Side-chain replacements in an antibody Fv against an HdeA/HdeB family protein

The target is an HdeA/HdeB family protein from unclassified Hyphomicrobiales.

Target sequence: MNKVYVAAALALGLFAAGPASAQVVDMSTIKCEDFLKSSADDIGALLMWISGYYANEDDETTVDFGKMKENGIKIANYCKDNPTIGLLNATEKALGRDN

Starting Fv, numbered sequentially along each chain: VH: QVQLQESGPGLVKPSETLSLTCTVSGGSVSTAAYGWGWIRQPPGKGLEWIGSIYPAGFTDYNPSLKSRVTISVDTSKNQFSLKMNSMTAADTAVYYCARIDYIDPGPDHPITQDYFDYWGQGTLVTVSS VL: QSALTQPPSVSGAPGQRVAISCTGSSANIGADYSVHWYQQLPRTAPKLLIYGNNKRPSGVPDRFSGSQSGTSASLVITGLQPEDEADYFCQSYDSSLDALVFGTGTKVTVL

Backbone model:
């Protein structure tokens, strides 16, 4: 089983066209309501990118999938009540990273 | 209103694989807002959580069953499914599918806690030769 | 040894108050994991009755209430009615089992 998701693969899944259709996505434009309606593959790609974006340099070579699941649930819960908020803002609020 | 309905065989032979499907209506199985779970109840007995599937396809299984259980989603049919290998007479039970919701974590609540807000009607699975 | 233990049965006459305990441990209710309650009428599926210790979903009468203290939880039914005759299950998460766990179940009989 191969669950490797990279930030670039995250963007590709959102368009359903797959890797052959190269596109650029500004992650700051993704809203909570878009996240909630995304496919399982796209959600996984988004969570993988978020894990990397907020990772410490010491942790950049590892992925804790248990923590990623927990974080995904917290983000989705916040998003249910805040559908128009940006996904990155919701992530920071839900995970306590907006210090 | 979301509704769930189980479907699959009512009789399974020992050592064979159980395959059950839950059809979701009045909502989408693919939403990140909810999880989806399977629970069983042996006749006249209590409830046992089998496993759950969450946003992005993450799964959690009851450790007592984990080695023989797989839960998956089919978004094209708006369904999620249970496969359980190596069935025995001890697996005879009513099998329920359910939607999972969570306690709002808020800034001061780091723990998310699953509960089952809508249930299917249940389907009896008998394991017998 | 079940992670959440309930009395096997309780009974009351119409209009009376009954209480159902759900006894856990430091690995579940005592670790501040919420308790949820389900009603199962005869030969039917469970139905969510209480979530988050004390919250009622829409459509559940206010004569049903839940509470939690220490390692235990309680479901109280006031104004007991004949249609309340059912099995009741508590549910939580248990960190030592790494599993969602249901209580042993309580049959409520209306006399």
């Amino acid at each position: 089983m191969n669950k490797v998701y990279v930030a670039a693969a995250l963007a590709l899944g959102l368009f359903a066209a797959g890797p052959a259709s190269a596109q650029v996505v500004d992650m700051s434009t993704i809203k909570c309501e878009d996240f909630l309606k995304s496919s399982a593959d796209d959600i996984g790609a988004l969570l993988m990118w978020i894990s990397g974006y907020y990772a410490n340099e010491d942790d950049e070579t590892t992925v804790d999938f248990g923590k990623m699941k927990e974080n995904g649930i917290k983000i989705a819960n916040y998003c249910k009540d805040n559908p128009t908020i940006g996904l990155l803002n919701a992530t920071e609020k839900a995970l306590g990273r907006d210090n | 209103q979301v509704q769930l309905q189980e479907s699959g065989p009512g009789l399974v032979k020992p050592s064979e694989t159980l395959s059950l499907t839950c059809t979701v209506s009045g909502g989408s199985v693919s939403t990140a807002a909810y999880g989806w779970g399977w629970i069983r109840q042996p006749p006249g007995k209590g409830l046992e959580w089998i496993g759950s599937i969450y946003p992005a396809g993450f799964t959690d299984y009851n450790p007592s069953l984990k080695s023989r259980v797989t839960i998956s989603v089919d978004t094209s049919k708006n369904q999620f499914s249970l496969k359980m290998n190596s069935m025995t007479a001890a697996d005879t039970a009513v099998y329920y599918c359910a939607r999972i919701d969570y306690i709002d974590p808020g800034p001061d609540h780091p723990i998310t806690q699953d509960y089952f807000d809508y249930w299917g009607q249940g389907t009896l699975v008998t394991v017998s030769s | 040894q079940s992670a959440l233990t309930q009395p096997p049965s309780v009974s009351g006459a119409p209009g009376q108050r009954v209480a159902i305990s759900c006894t856990g441990s430091s690995a579940n209710i005592g670790a501040d994991y919420s308790v949820h309650w389900y009603q199962q009428l005869p030969r039917t599926a469970p139905k969510l009755l209480i979530y988050g210790n004390n919250k009622r979903p829409s459509g559940v009468p206010d004569r049903f209430s839940g509470s939690q203290s220490g390692t235990s939880a309680s479901l109280v039914i006031t104004g007991l009615q004949p249609e309340d005759e059912a099995d009741y299950f508590c549910q939580s998460y248990d960190s030592s089992l790494d599993a969602l766990v249901f209580g042993t179940g309580t049959k409520v009989t209306v006399l």

All structures and binding effects here are computed predictions, and experiments might show something different.

Round 1 makes the replacement H:I111V in the template, the best design so far (H: and L: mark the binder's heavy and light chains; target residues have no prefix). H:Ile111, in CDR-H3, has no consistent target contact. According to the prediction, the variant is about as good at holding the target. Valine lies against Ile73 and Lys74 without evident benefit, and the starting Fv remains the template.

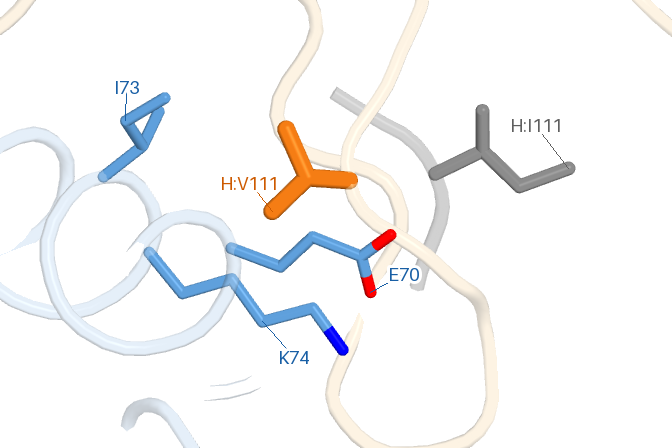
H:I111V near Glu70, Ile73 and Lys74, with the old side chain gray, the new one orange and target residues blue. Here and below, any dashes link polar atoms that lie close in one sampled model; only those that persist from model to model count as bonds in the text.

Round 2 tests H:D101S in CDR-H3, where the aspartate forms a salt bridge with Lys80. The predicted effect on binding is negative. Serine only grazes Lys80, so the loss of the charge pair is the likely cost. The template keeps H:Asp101.

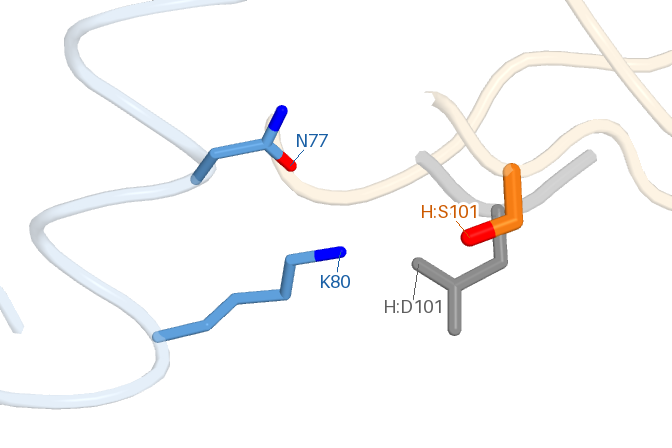
H:D101S beside target Asn77 and Lys80.

Round 3 introduces H:A32D in CDR-H1. H:Ala32 rests against Phe35, Leu36 and Ile43, and shares a backbone hydrogen bond with Leu36. The replacement makes predicted binding much weaker and is dropped. No reliable bound arrangement emerges, plausibly because a larger, charged group is costly to bury among these nonpolar side chains.

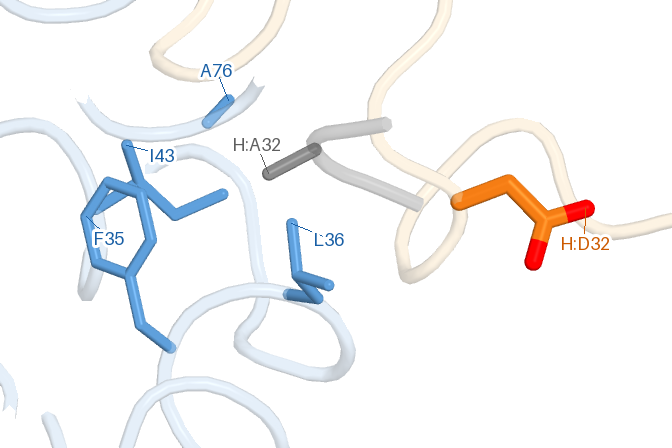
H:A32D laid onto the template's pose, with target Phe35, Leu36, Ile43 and Ala76.

Round 4 combines H:Y54M/H:D104L. H:Tyr54 in CDR-H2 contacts Lys69 and Ile73, while H:Asp104 in CDR-H3 just brushes Asn77. Judged against the template, the variant's modelled hold on the target is far looser. Its placement is too uncertain to assign contacts, and the loss cannot be divided between the replacements. Neither is kept.

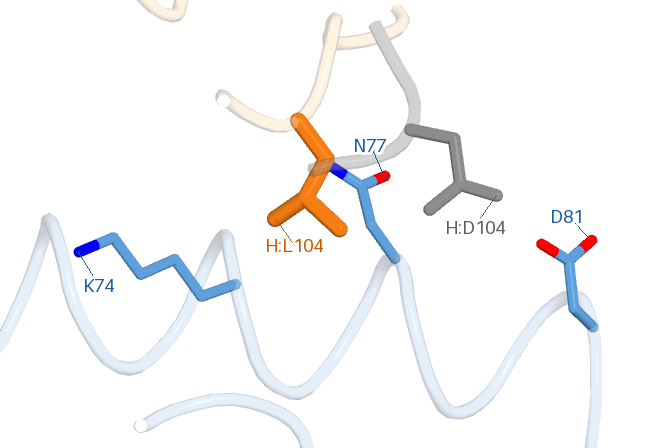
H:D104L near target Lys74, Asn77 and Asp81.

Round 5 tests H:T112V at a CDR-H3 threonine in marginal contact with Ile73. With the template as the baseline, the replacement raises predicted affinity. H:Val112 packs against Ile73 and Lys74, and its backbone hydrogen-bonds to Glu70. Exchanging a hydroxyl for a methyl probably suits the isoleucine and the hydrocarbon stem of the lysine. This variant becomes the template.

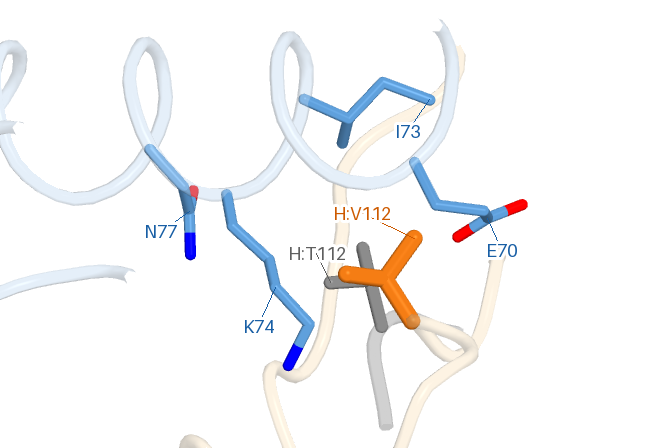
H:T112V with target Glu70, Ile73, Lys74 and Asn77.

Round 6 repeats H:I111V in the new template, where H:Ile111 now lies against Glu70. According to the prediction, this makes the binder worse at holding the target. Valine scarcely reaches Glu70, H:Val112 loses its hydrogen bond there, and H:Asp104 loses the packing and salt bridge it makes with Lys74 in this template. Isoleucine stays; its extra carbon seems to matter once the loop engages Glu70, which would explain the contrast with round 1.

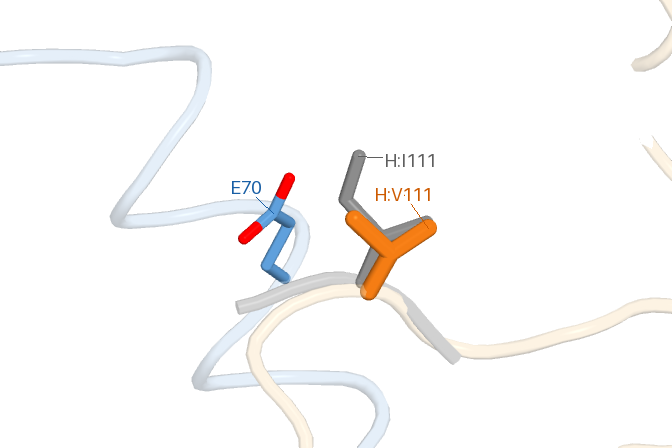
H:I111V beside target Glu70.

Round 7 pairs H:I103V/L:A31D, in CDR-H3 and CDR-L1 respectively. Neither original residue keeps a persistent contact with the target. The computed effect on binding is positive, and both replacements enter the template. The new residues also lack persistent contacts, although H:Tyr102 regains its starting contact with Asn77. The benefit may be indirect, but the contacts reveal neither its cause nor which replacement supplies it.

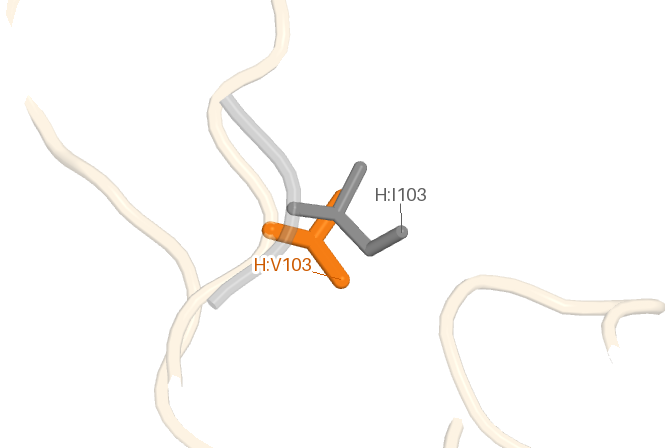
H:I103V, with no target residue close enough to be drawn.

Round 8 introduces H:Y54R/H:G106S. H:Tyr54 leans on Ile73, and the backbone of H:Gly106 in CDR-H3 hydrogen-bonds to Lys74. The pair is expected to make binding much weaker, and the template stands. The variant has no dependable modelled position. Arginine might be repelled by Lys69, or serine might disturb a loop shape that needs glycine, but this round cannot separate the two.

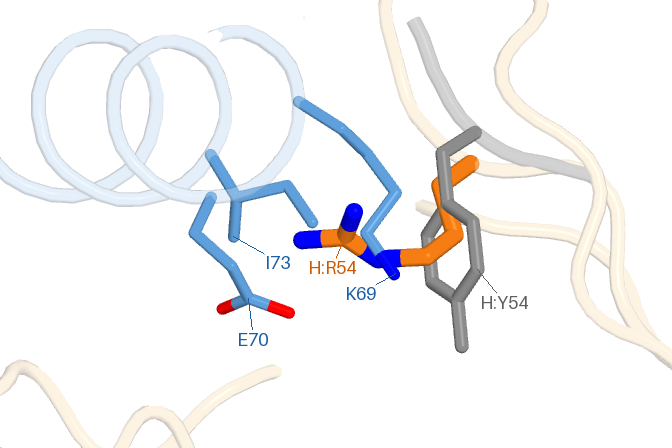
H:Y54R laid onto the template's pose, with target Lys69, Glu70 and Ile73.

Round 9 makes H:P55L in CDR-H2, where proline only skims Ile43 and Ile73. Compared with the template, the variant's predicted hold on the target is firmer. Leucine settles against Ile43, Leu47, Gly72 and Ile73, apparently filling a hydrophobic recess between helical segments that proline leaves largely empty. H:Leu55 is carried forward.

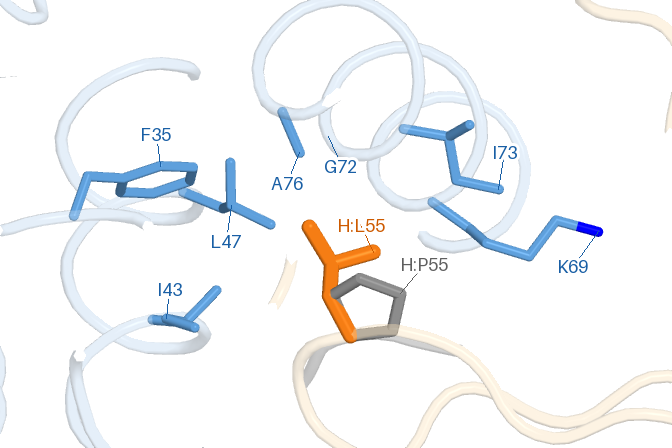
H:P55L among target residues including Ile43, Leu47, Gly72 and Ile73.

Round 10 tests H:A33D in CDR-H1. H:Ala33 touches Lys80 and hydrogen-bonds to it through the backbone. Relative to the template, the replacement lowers computed affinity and is set aside. Aspartate preserves both contacts but adds no salt bridge, while the H:Ala32 hydrogen bond to Leu36 and the packing of H:Tyr34 against Lys80 disappear. The larger, charged side chain may shift the loop.

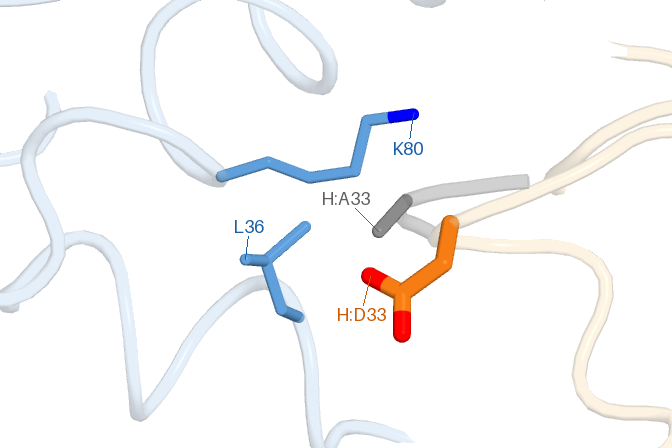
H:A33D with target Leu36 and Lys80.

Round 11 applies H:L55F to the leucine seated against Ile43, Leu47, Gly72 and Ile73. The prediction is that the binder becomes far worse at holding the target. Phenylalanine reaches the same residues plus Lys69, but H:Asp60 no longer packs against that lysine. These changes hardly explain so large a loss; the rigid ring may be too bulky for the recess. Leucine is retained.

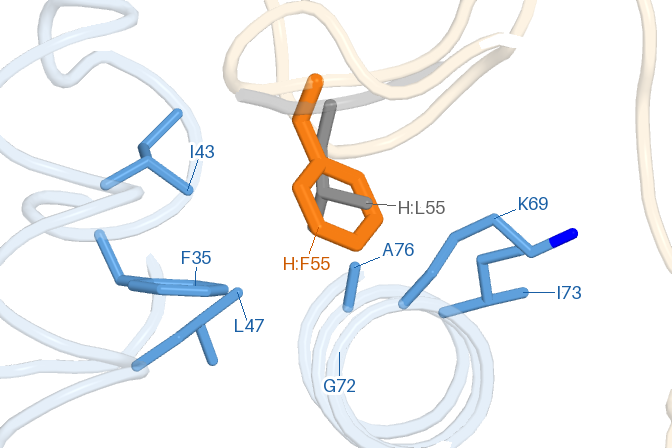
H:L55F among target residues including Ile43, Leu47, Lys69 and Ile73.

Round 12 combines H:L55N/H:D104N. H:Leu55 occupies the same recess, and H:Asp104 lies against Lys74 and forms a salt bridge with it. The modelled effect on binding is strongly negative, leaving the template unchanged. H:Asn55 contacts only Ile43, H:Asn104 has no lasting contact, and packing is lost between H:Asp60 and Lys69 and between H:Ile111 and Glu70. Poorer hydrophobic filling and the missing charge could both contribute.

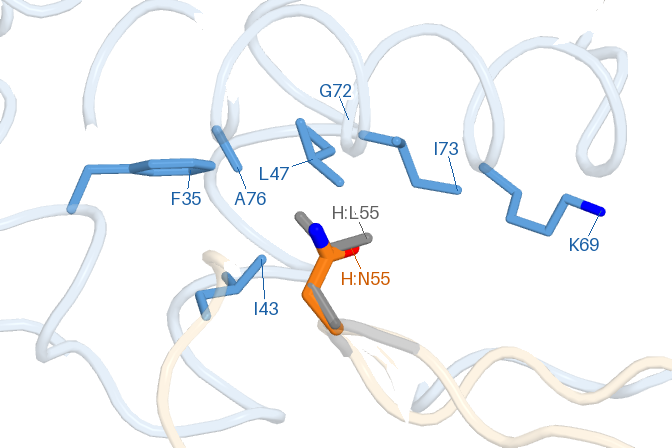
H:L55N with nearby target residues, among them Ile43, Leu47, Gly72 and Ile73.

Round 13 tests H:Y102L in CDR-H3, where tyrosine spans Ile73 and Asn77. The replacement makes computed binding much weaker and is not adopted. Leucine reaches Ile73 alone, H:Phe58 loses contact with Phe65, and H:Ile111 with Glu70. The longer aromatic side chain probably helps seat the binder along this helical face.

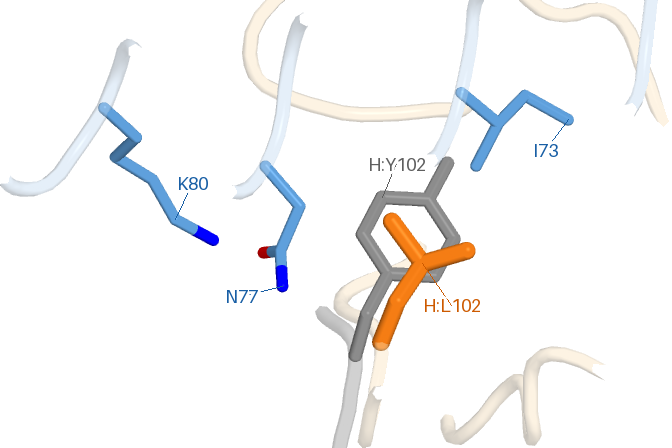
H:Y102L beside target Ile73, Asn77 and Lys80.

Round 14 introduces H:A33L/H:F58P. H:Ala33 engages Lys80 as before, and H:Phe58 in CDR-H2 covers Phe65, Met68 and Lys69. Judged against the template, the variant's expected hold is far looser, and it is discarded. No trustworthy complex is obtained. Proline removes an aromatic surface and constrains the backbone, while leucine may crowd CDR-H1; either or both could be responsible.

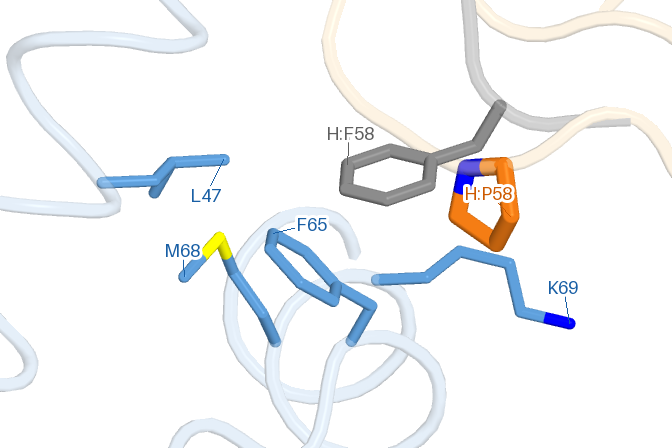
H:F58P laid onto the template's pose, with target Leu47, Phe65, Met68 and Lys69.

Round 15 makes H:D104L alone, at the aspartate salt-bridged to Lys74. With the template as the baseline, it lowers predicted affinity. Leucine lies against Asn77 instead. H:Val112 gains packing against Glu70, but H:Tyr102 loses Asn77, H:Gly106 its hydrogen bond to Lys74, and H:Asp60 its packing against Lys69. This suggests that the salt bridge helps position CDR-H3, and the aspartate stays.

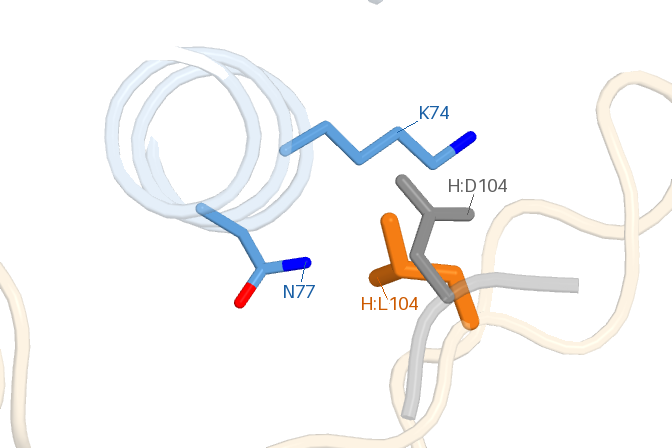
H:D104L with target Lys74 and Asn77.

Round 16 pairs H:A56S/H:D104K. H:Ala56 in CDR-H2 touches Ile43, and H:Asp104 again pairs with Lys74. According to the prediction, the replacements make the binder far worse at holding the target, so neither is kept. The variant cannot be placed with confidence. Repulsion between H:Lys104 and Lys74 is a plausible cause, although a hydroxyl beside Ile43 may also be unfavorable.

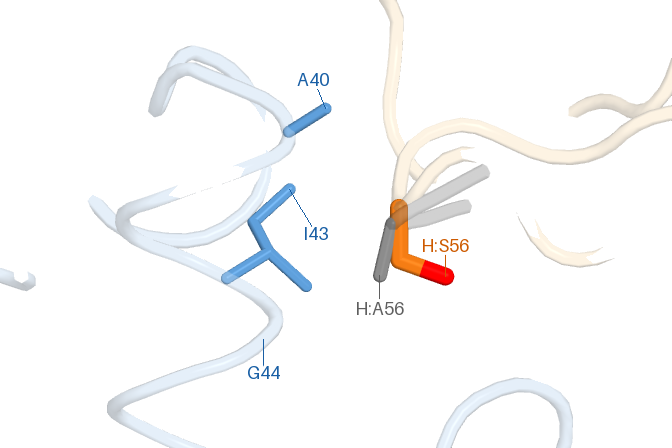
H:A56S laid onto the template's pose, with target Ala40, Ile43 and Gly44.

The best design overall is the template from round 9. It carries H:P55L/H:I103V/H:T112V/L:A31D, has a confidently modelled interface and is predicted to bind far better than the starting Fv.

Final sequence: VH: QVQLQESGPGLVKPSETLSLTCTVSGGSVSTAAYGWGWIRQPPGKGLEWIGSIYLAGFTDYNPSLKSRVTISVDTSKNQFSLKMNSMTAADTAVYYCARIDYVDPGPDHPIVQDYFDYWGQGTLVTVSS VL: QSALTQPPSVSGAPGQRVAISCTGSSANIGDDYSVHWYQQLPRTAPKLLIYGNNKRPSGVPDRFSGSQSGTSASLVITGLQPEDEADYFCQSYDSSLDALVFGTGTKVTVL

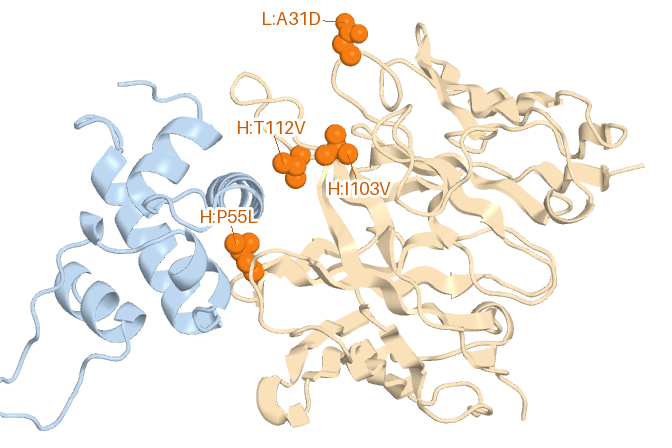
The final complex, with the target pale blue, the binder pale orange and side chains that differ from the start as orange spheres.

The predictions favor a heavy chain that fits nonpolar side chains onto the target's helices and pairs aspartates with the neighboring lysines. Leucine at H:55 suits the recess at Ile43, Leu47, Gly72 and Ile73, and valine at H:112 suits Ile73 and Lys74, with isoleucine beside it at H:111. Aromatic contacts come from H:Tyr54, H:Phe58 and H:Tyr102, although only the last is tested alone. H:Asp101 and H:Asp104 are favored opposite Lys80 and Lys74, and the untested H:Asp60 pairs with Lys69. Small alanines at H:32 and H:33 accommodate backbone hydrogen bonds to Leu36 and Lys80.

The same predictions argue against aspartate at those alanines, removal of the charge at H:101 or H:104, and leucine at H:102. At H:55 they disfavor a bulky ring and, less certainly, a polar side chain. A nearby lysine does not by itself justify adding an acid, and a replacement that is neutral in one template can be costly in another.